Student: The target is a DUF1307 domain-containing protein from Erysipelotrichaceae: MKKLMVIMALCMMMVGCNSDDHEMVCTYKKDKDKGTITVRYSGDKIKQLQFDATQYIDSDLLDEVGEKDFEAYWRKNVEAYNKEGVSVDSAYDKETRMASMQIDVSLDQLKDRNYSDFYLNDNLSLKSFKKRVEDQLNYTCK

The starting binder is this nanobody: EVQLVESGGGVVQPGGSLRLSCVASRIIDEGDPFAWYRQTPGNQRDWLATIFNEEHKFYADSVKGRFTVSRDNAKNTVYLQMNSLRPEDTALYYCRDHEENYWGQGTLVTVSS

Predicted starting complex, target first:
């Protein structure tokens, strides 16, 4: 699985698999927490989003909730995004206390128009999305 | 600047009820964990309750069945409903934002006849 993910990341890093599409990468990092949003777009219209986030789970929170119950919560929380046009994956590493998620949104396949779950407006505007994730979530988009 | 503000503390008789509020200065995302603690002089803060969302709430055994944590994300507010209060519930009550690791200043609850 990790080897396959690395291969897929290298392919995605080779921009130009579709010469009509462009890519914007938004990143967030604070302490041990990090996130990456990869946006494929044409003009001002978003075609695909890939969210990849990892966050450190504080020992106090784990003591309050319990590690088993947190892992179950994390899995359910990420799985709630799973639907046609959206693929999800989650993990919790108890040795490092890192919780992770990957969410891939293919907007041409997305039938449920609840775009706000992905910080999108009805027009799928790149400009609006960039402003929202930078202003509200402290991402930096390049 | 203050990031969390607790309110709703006061003096109440044993068996009474109070509802505490914790207002965040930031927009709260779905699933951001918040917790309530309390502290008496000379002691460490005691955990009471943690909320991720309305379907995932956790309580310390000492308050289970008497206290209820809830949230209203539209108001950036987390609540603690405290029922069947006892003199040993007298403490300074704190809200904690686990996502940003903020603490409020506390609100005092006194349970006394």
């Amino acid at each position: 699985m990790k080897k396959l993910m690395v291969i897929m990341a290298l392919c995605m890093m080779m921009v130009g698999c579709n010469s009509d599409d462009h890519e914007m990468v938004c990143t967030y990092k604070k302490d041990k927490d990090k996130g990456t949003i990869t946006v494929r777009y044409s003009g001002d219209k978003i075609k695909q989003l890939q969210f990849d986030a990892t966050q450190y789970i504080d020992s106090d929170l784990l003591d309050e909730v319990g590690e088993k119950d947190f892992e179950a919560y994390w899995r359910k929380n990420v799985e709630a995004y799973n639907k046609e046009g959206v693929s999800v994956d989650s993990a919790y590493d108890k040795e490092t206390r890192m919780a992770s998620m990957q969410i891939d949104v293919s907007l041409d396949q997305l039938k449920d128009r609840n775009y706000s779950d992905f910080y999108l407006n009805d027009n799928l505007s790149l400009k609006s999305f960039k402003k929202r994730v930078e202003d509200q979530l402290n991402y930096t988009c390049k | 600047e203050v990031q969390l503000v607790e309110s709703g503390g006061g003096v109440v008789q044993p068996g009474g009820s109070l509802r505490l509020s914790c207002v965040a200065s930031r927009i709260i995302d779905e699933g951001d964990p918040f917790a309530w603690y309390r502290q008496t002089p000379g002691n460490q803060r005691d955990w009471l309750a943690t909320i991720f969302n309305e379907e995932h709430k956790f309580y310390a055994d000492s308050v289970k069945g008497r206290f209820t944590v809830s949230r209203d994300n539209a108001k950036n507010t987390v609540y603690l409903q405290m029922n069947s209060l006892r003199p040993e519930d007298t403490a300074l009550y704190y809200c904690r934002d686990h996502e940003e690791n903020y603490w409020g200043q506390g609100t005092l609850v006194t349970v006394s006849s």

With each chain numbered sequentially, how does it sit?

Tutor: Mostly against the target's helices. The binder's Phe52 in CDR2 lies on target Leu61, Val65, Phe70 and Tyr73, with Pro33, His56 and Phe58 around it. Binder Tyr37, Trp47, Thr50 and His98 hydrogen-bond to target Glu64. In CDR3, Arg96 forms salt bridges with target Asp58 and Asp60, and Glu100 with Lys30. All structures and binding changes here are computed, not measured.

Student: Is binding impaired by N53D?

Tutor: No, it's predicted to be preserved. Asparagine and aspartate both only graze target Tyr73, so the charge probably has little to act on. The start remains the running best.

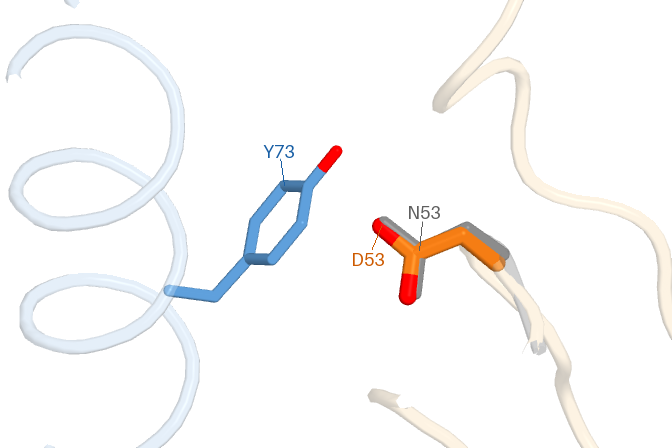
N53D near target Tyr73, with the old side chain gray, the new one orange and target residues blue. Here and below, any dashes link polar atoms that lie close in one sampled model; a bond that most other predictions lack is treated as absent in the text.

Student: Any binding benefit from F52G, F58Y and R96H?

Tutor: None. They're a large predicted liability, leaving no reliable pose. They alter the binder's central aromatic ring, its packing on target Val65 and Asp69, and its salt-bridging arginine, so the blame can't be assigned.

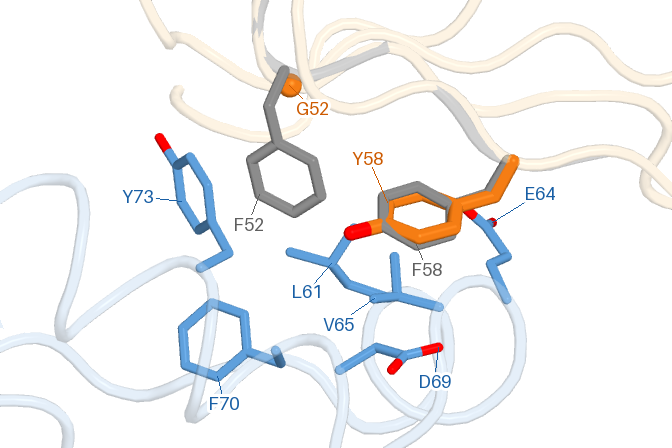
F52G and F58Y laid onto the earlier pose, near target Leu61, Val65, Asp69, Phe70 and Tyr73.

Student: Classify F52G alone: affinity-enhancing, affinity-reducing or neutral?

Tutor: Strongly affinity-reducing in the prediction, again without a dependable pose. Glycine has no side chain to cover the target's hydrophobic patch, which suggests that filling it is essential.

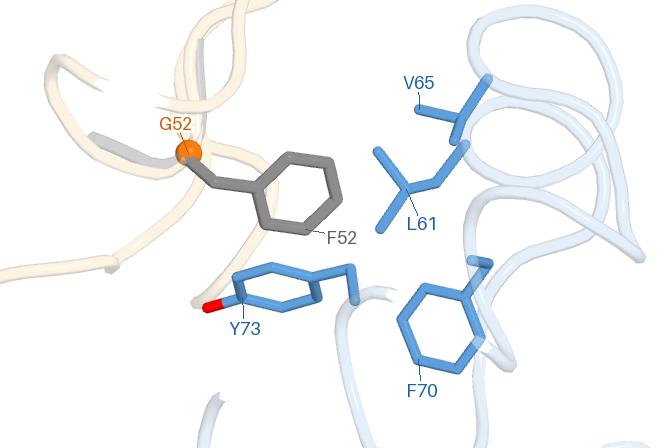
F52G laid onto the earlier pose, facing target Leu61, Val65, Phe70 and Tyr73.

Student: Do F58Y, H98Y and E100D impair binding?

Tutor: Yes, severely, by prediction, and the placement becomes uncertain. Tyrosine may crowd the space binder His98 occupies by target Asp60, Leu61 and Glu64, and the shorter aspartate may miss Lys30, but no mutation is isolated.

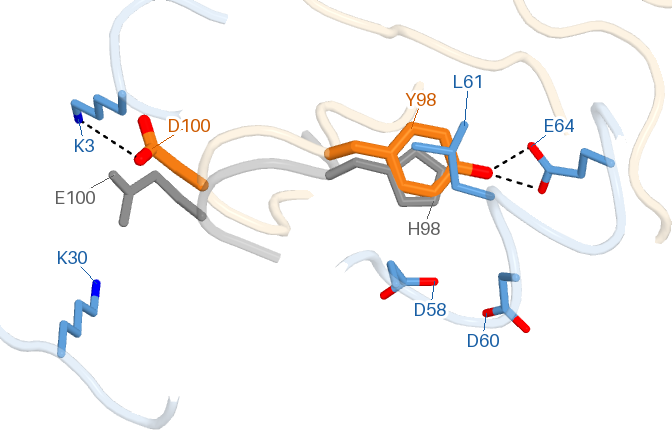
H98Y and E100D with target Lys30, Asp58, Asp60, Leu61 and Glu64.

Student: Does H56K bring any benefit?

Tutor: No, it's a predicted liability. The binder's histidine rests on target Tyr73, whereas lysine merely brushes Asp69. A flexible chain seems a poor substitute for ring packing.

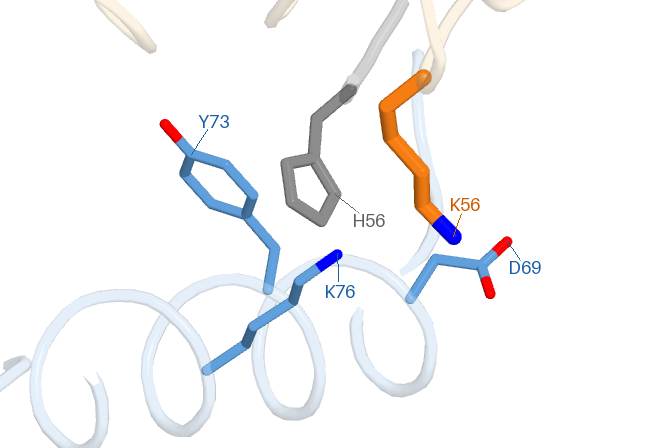
H56K near target Asp69, Tyr73 and Lys76.

Student: How would you classify G31L, R96H and E100H?

Tutor: Sharply affinity-reducing as modelled, with no convincing pose. Leucine adds bulk near target Tyr73, while the shorter, mostly neutral histidines replace the partners of target Asp58, Asp60 and Lys30. Lost charge pairing is a plausible cause.

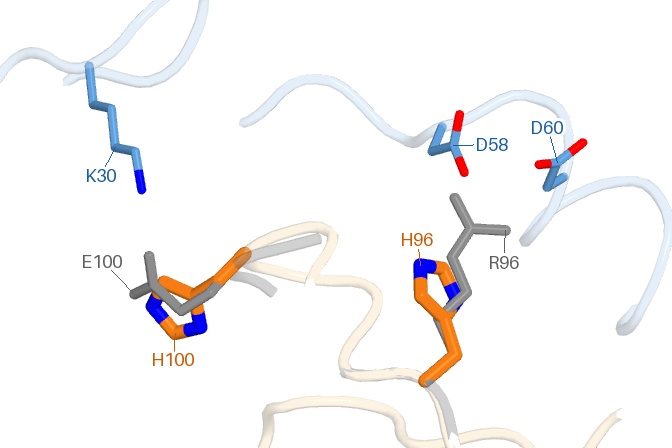
R96H and E100H laid onto the earlier pose, near target Lys30, Asp58 and Asp60.

Student: Is binding impaired by I27Y, F52L and E99R?

Tutor: Not at all; it's predicted to be enhanced, and this becomes the running best. Binder Tyr27 reaches target Gln136, where isoleucine had no steady contact. Leu52 keeps the packing on target Val65 and Tyr73, and Arg99 removes a negative charge beside target Asp33. Binder Glu30 also gains a backbone hydrogen bond to Tyr73. Relieved repulsion may help, but the mutations share the credit.

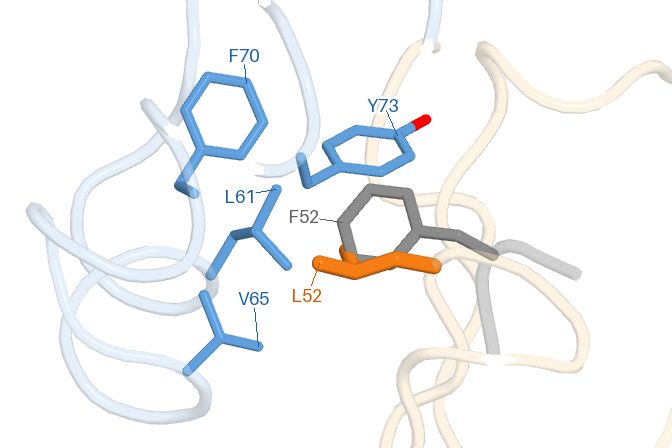
F52L against target Leu61, Val65, Phe70 and Tyr73.

Student: Any benefit from Y27S, E30Y and L52I?

Tutor: None; the predicted loss is large. Ser27 still meets target Gln136, but Tyr30 loses the backbone bond to Tyr73, and Ile52 hardly reaches Val65. Isoleucine branches closer to the backbone than leucine and may fit poorly, though it isn't tested alone.

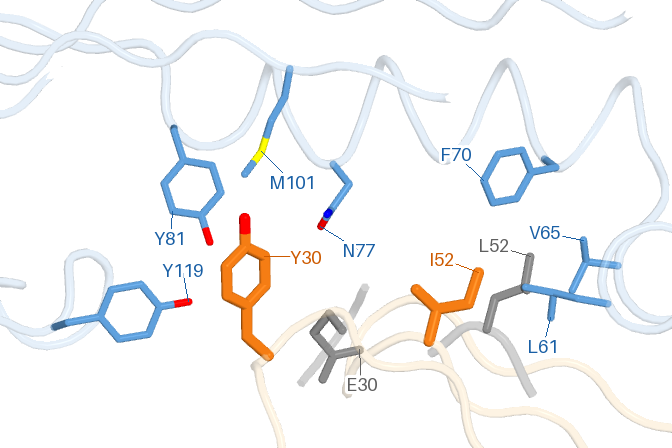
L52I and E30Y with target Leu61, Val65, Phe70, Asn77 and Tyr81.

Student: Which class does P33N fall into?

Tutor: Affinity-enhancing, the prediction says, and it joins the running best. Asparagine keeps proline's contact with target Leu61 and adds a hydrogen bond to Tyr73, which proline's side chain cannot make. Binder Leu52 now also settles against Leu61, and His56 against Tyr73, suggesting a snugger fit.

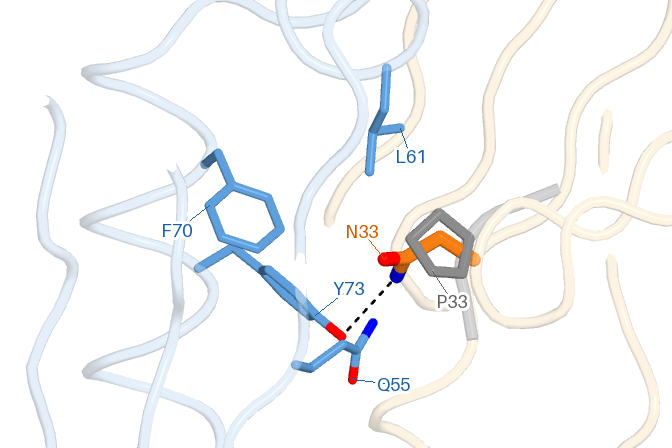
P33N among target Gln55, Leu61, Phe70 and Tyr73.

Student: Do D32H, L52R and R99I impair binding?

Tutor: Yes, heavily in the prediction, and no trustworthy pose emerges. Binder Asp32 only skims target Tyr73, and Arg99 lies against Gln55. The likeliest culprit is Arg52, a charge aimed into the hydrophobic patch, but that is an inference.

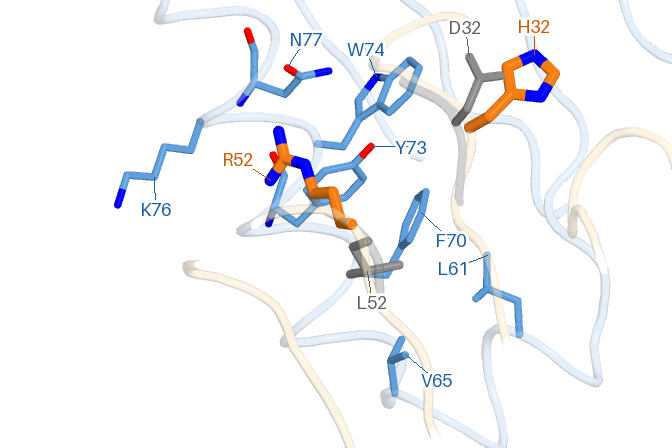
L52R and D32H laid onto the earlier pose, near target Leu61, Val65, Phe70, Tyr73 and Asn77.

Student: Is there a benefit from Y27R?

Tutor: No predicted benefit, no harm. Arginine gives up tyrosine's packing on target Gln136 and finds no stable partner, so that contact appears dispensable. The running best keeps Tyr27.

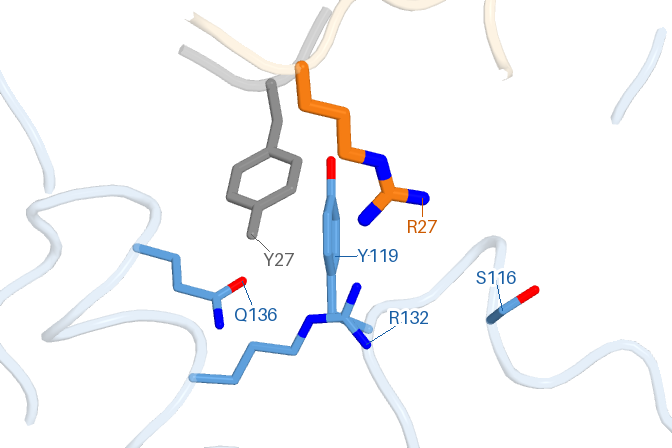
Y27R near target Tyr119, Arg132 and Gln136.

Student: Classify N33P, L52F and F58Y together.

Tutor: Markedly affinity-reducing, as computed. Restoring Pro33 removes its position's hydrogen bond to target Tyr73, and binder Glu30 loses its bond too. Phe52 touches the same patch as leucine, while Tyr58 keeps Val65 but loses Asp69. Undoing P33N probably contributes; F58Y again appears in a losing variant, though never alone.

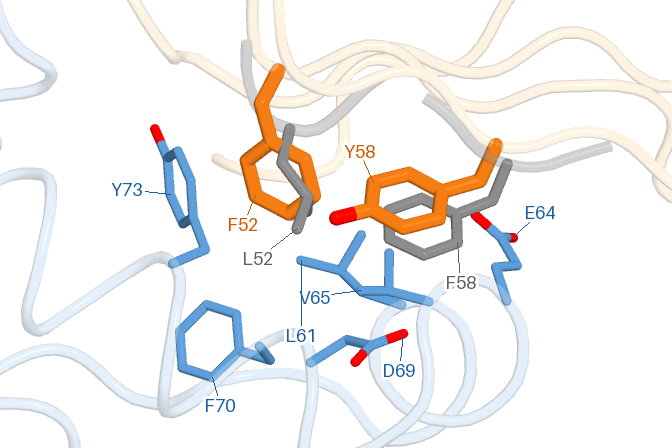
L52F and F58Y with target Leu61, Val65, Asp69, Phe70 and Tyr73.

Student: Is binding impaired by H98W?

Tutor: Yes, it's predicted to be impaired. Tryptophan lies against target Asp58, Asp60, Leu61 and Glu64, but forfeits histidine's hydrogen bonds to Asp58 and Glu64. Binder Arg96 loses its bridge to Asp58, and Asn33 and Leu52 leave Leu61. The bigger ring seems to displace its neighbors.

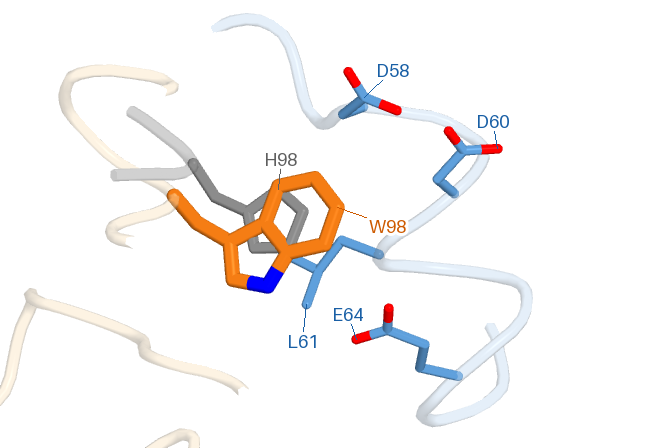
H98W against target Asp58, Asp60, Leu61 and Glu64.

Student: Any benefit from A35P?

Tutor: None. It's a major predicted liability, with no credible pose. Binder Ala35 scarcely meets target Glu64, so contacts don't explain this. Proline may distort the nanobody's strand.

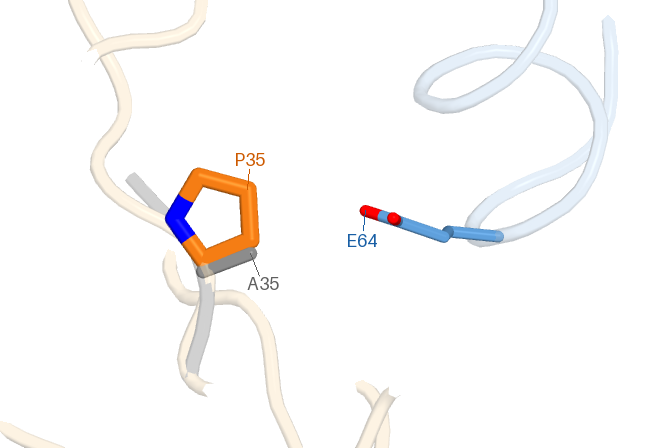
A35P laid onto the earlier pose, near target Glu64.

Student: How do you classify Y27F, E30S and G31N?

Tutor: Affinity-enhancing by prediction, giving a new running best. Phe27 stays on target Gln136. Ser30 keeps the backbone bond to Tyr73 and adds a hydrogen bond to Asn77. Where glycine made only glancing contact, Asn31 packs against target Trp74 and Met101, bonds to Asn77 and makes a backbone bond to Gln55. These new contacts plausibly explain the gain, though no mutation is isolated.

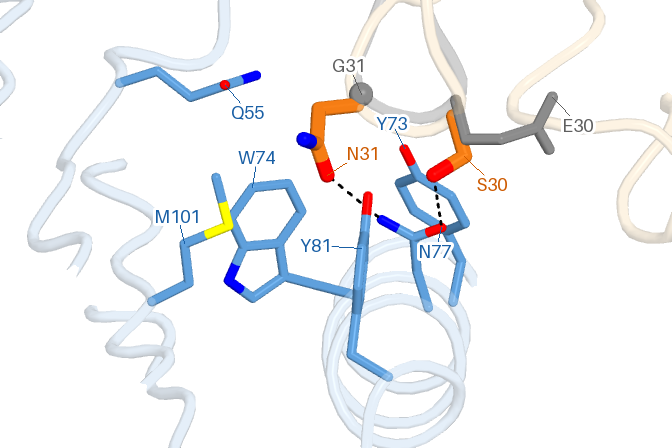
G31N and E30S with target Gln55, Tyr73, Trp74, Asn77 and Met101.

Student: Does L52V impair binding?

Tutor: Yes, the predicted drop is large. Valine only grazes the target patch that leucine covers, and binder Ser30 and Asn33 lose their bonds to Tyr73. Being hydrophobic apparently isn't enough without reach.

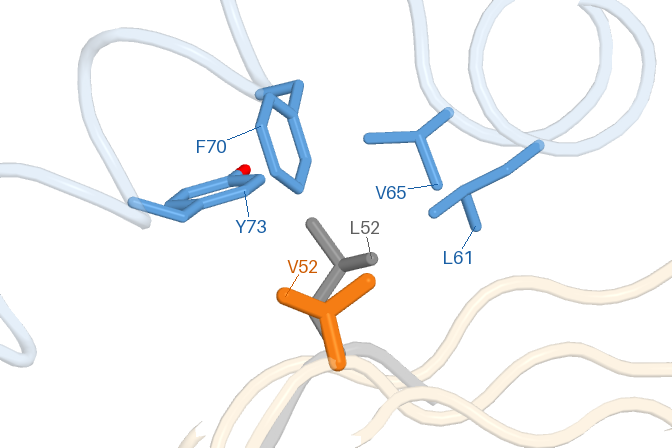
L52V facing target Leu61, Val65, Phe70 and Tyr73.

Student: Which design is best overall?

Tutor: The one carrying I27F, E30S, G31N, P33N, F52L and E99R. It has a confidently modelled interface and is predicted to bind far better than the start: EVQLVESGGGVVQPGGSLRLSCVASRFIDSNDNFAWYRQTPGNQRDWLATILNEEHKFYADSVKGRFTVSRDNAKNTVYLQMNSLRPEDTALYYCRDHRENYWGQGTLVTVSS

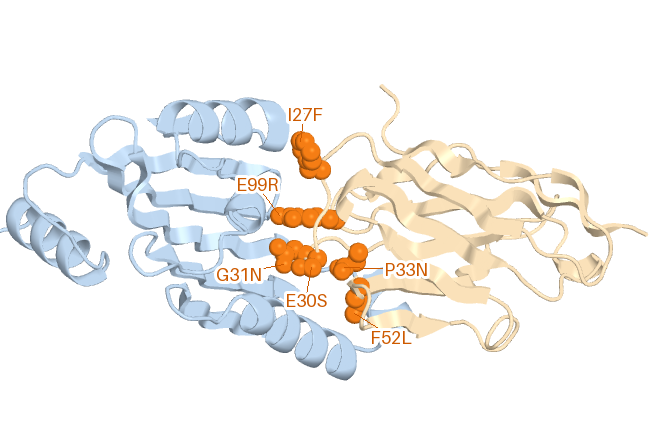
The final complex, target pale blue and binder pale orange, with side chains that differ from the start as orange spheres.

Student: So what does this target want from a binder?

Tutor: The predictions favor a hydrophobic side chain with reach at binder position 52, leucine in the best design, covering target Leu61, Val65, Phe70 and Tyr73, flanked by His56 and Phe58. They favor small polar residues at 30, 31 and 33, hydrogen-bonding to target Gln55, Tyr73 and Asn77. They support keeping binder Tyr37, Thr50 and His98 around target Glu64, Arg96 opposite Asp58 and Asp60, and Glu100 opposite Lys30, with perhaps no acid at 99. Positions 27 and 53 look more tolerant.

They argue against glycine or valine at 52, lysine at 56, tryptophan at 98 and proline at 35. Isoleucine or arginine at 52, tyrosine at 58 and histidine at 96 are also suspect, though seen only in combinations.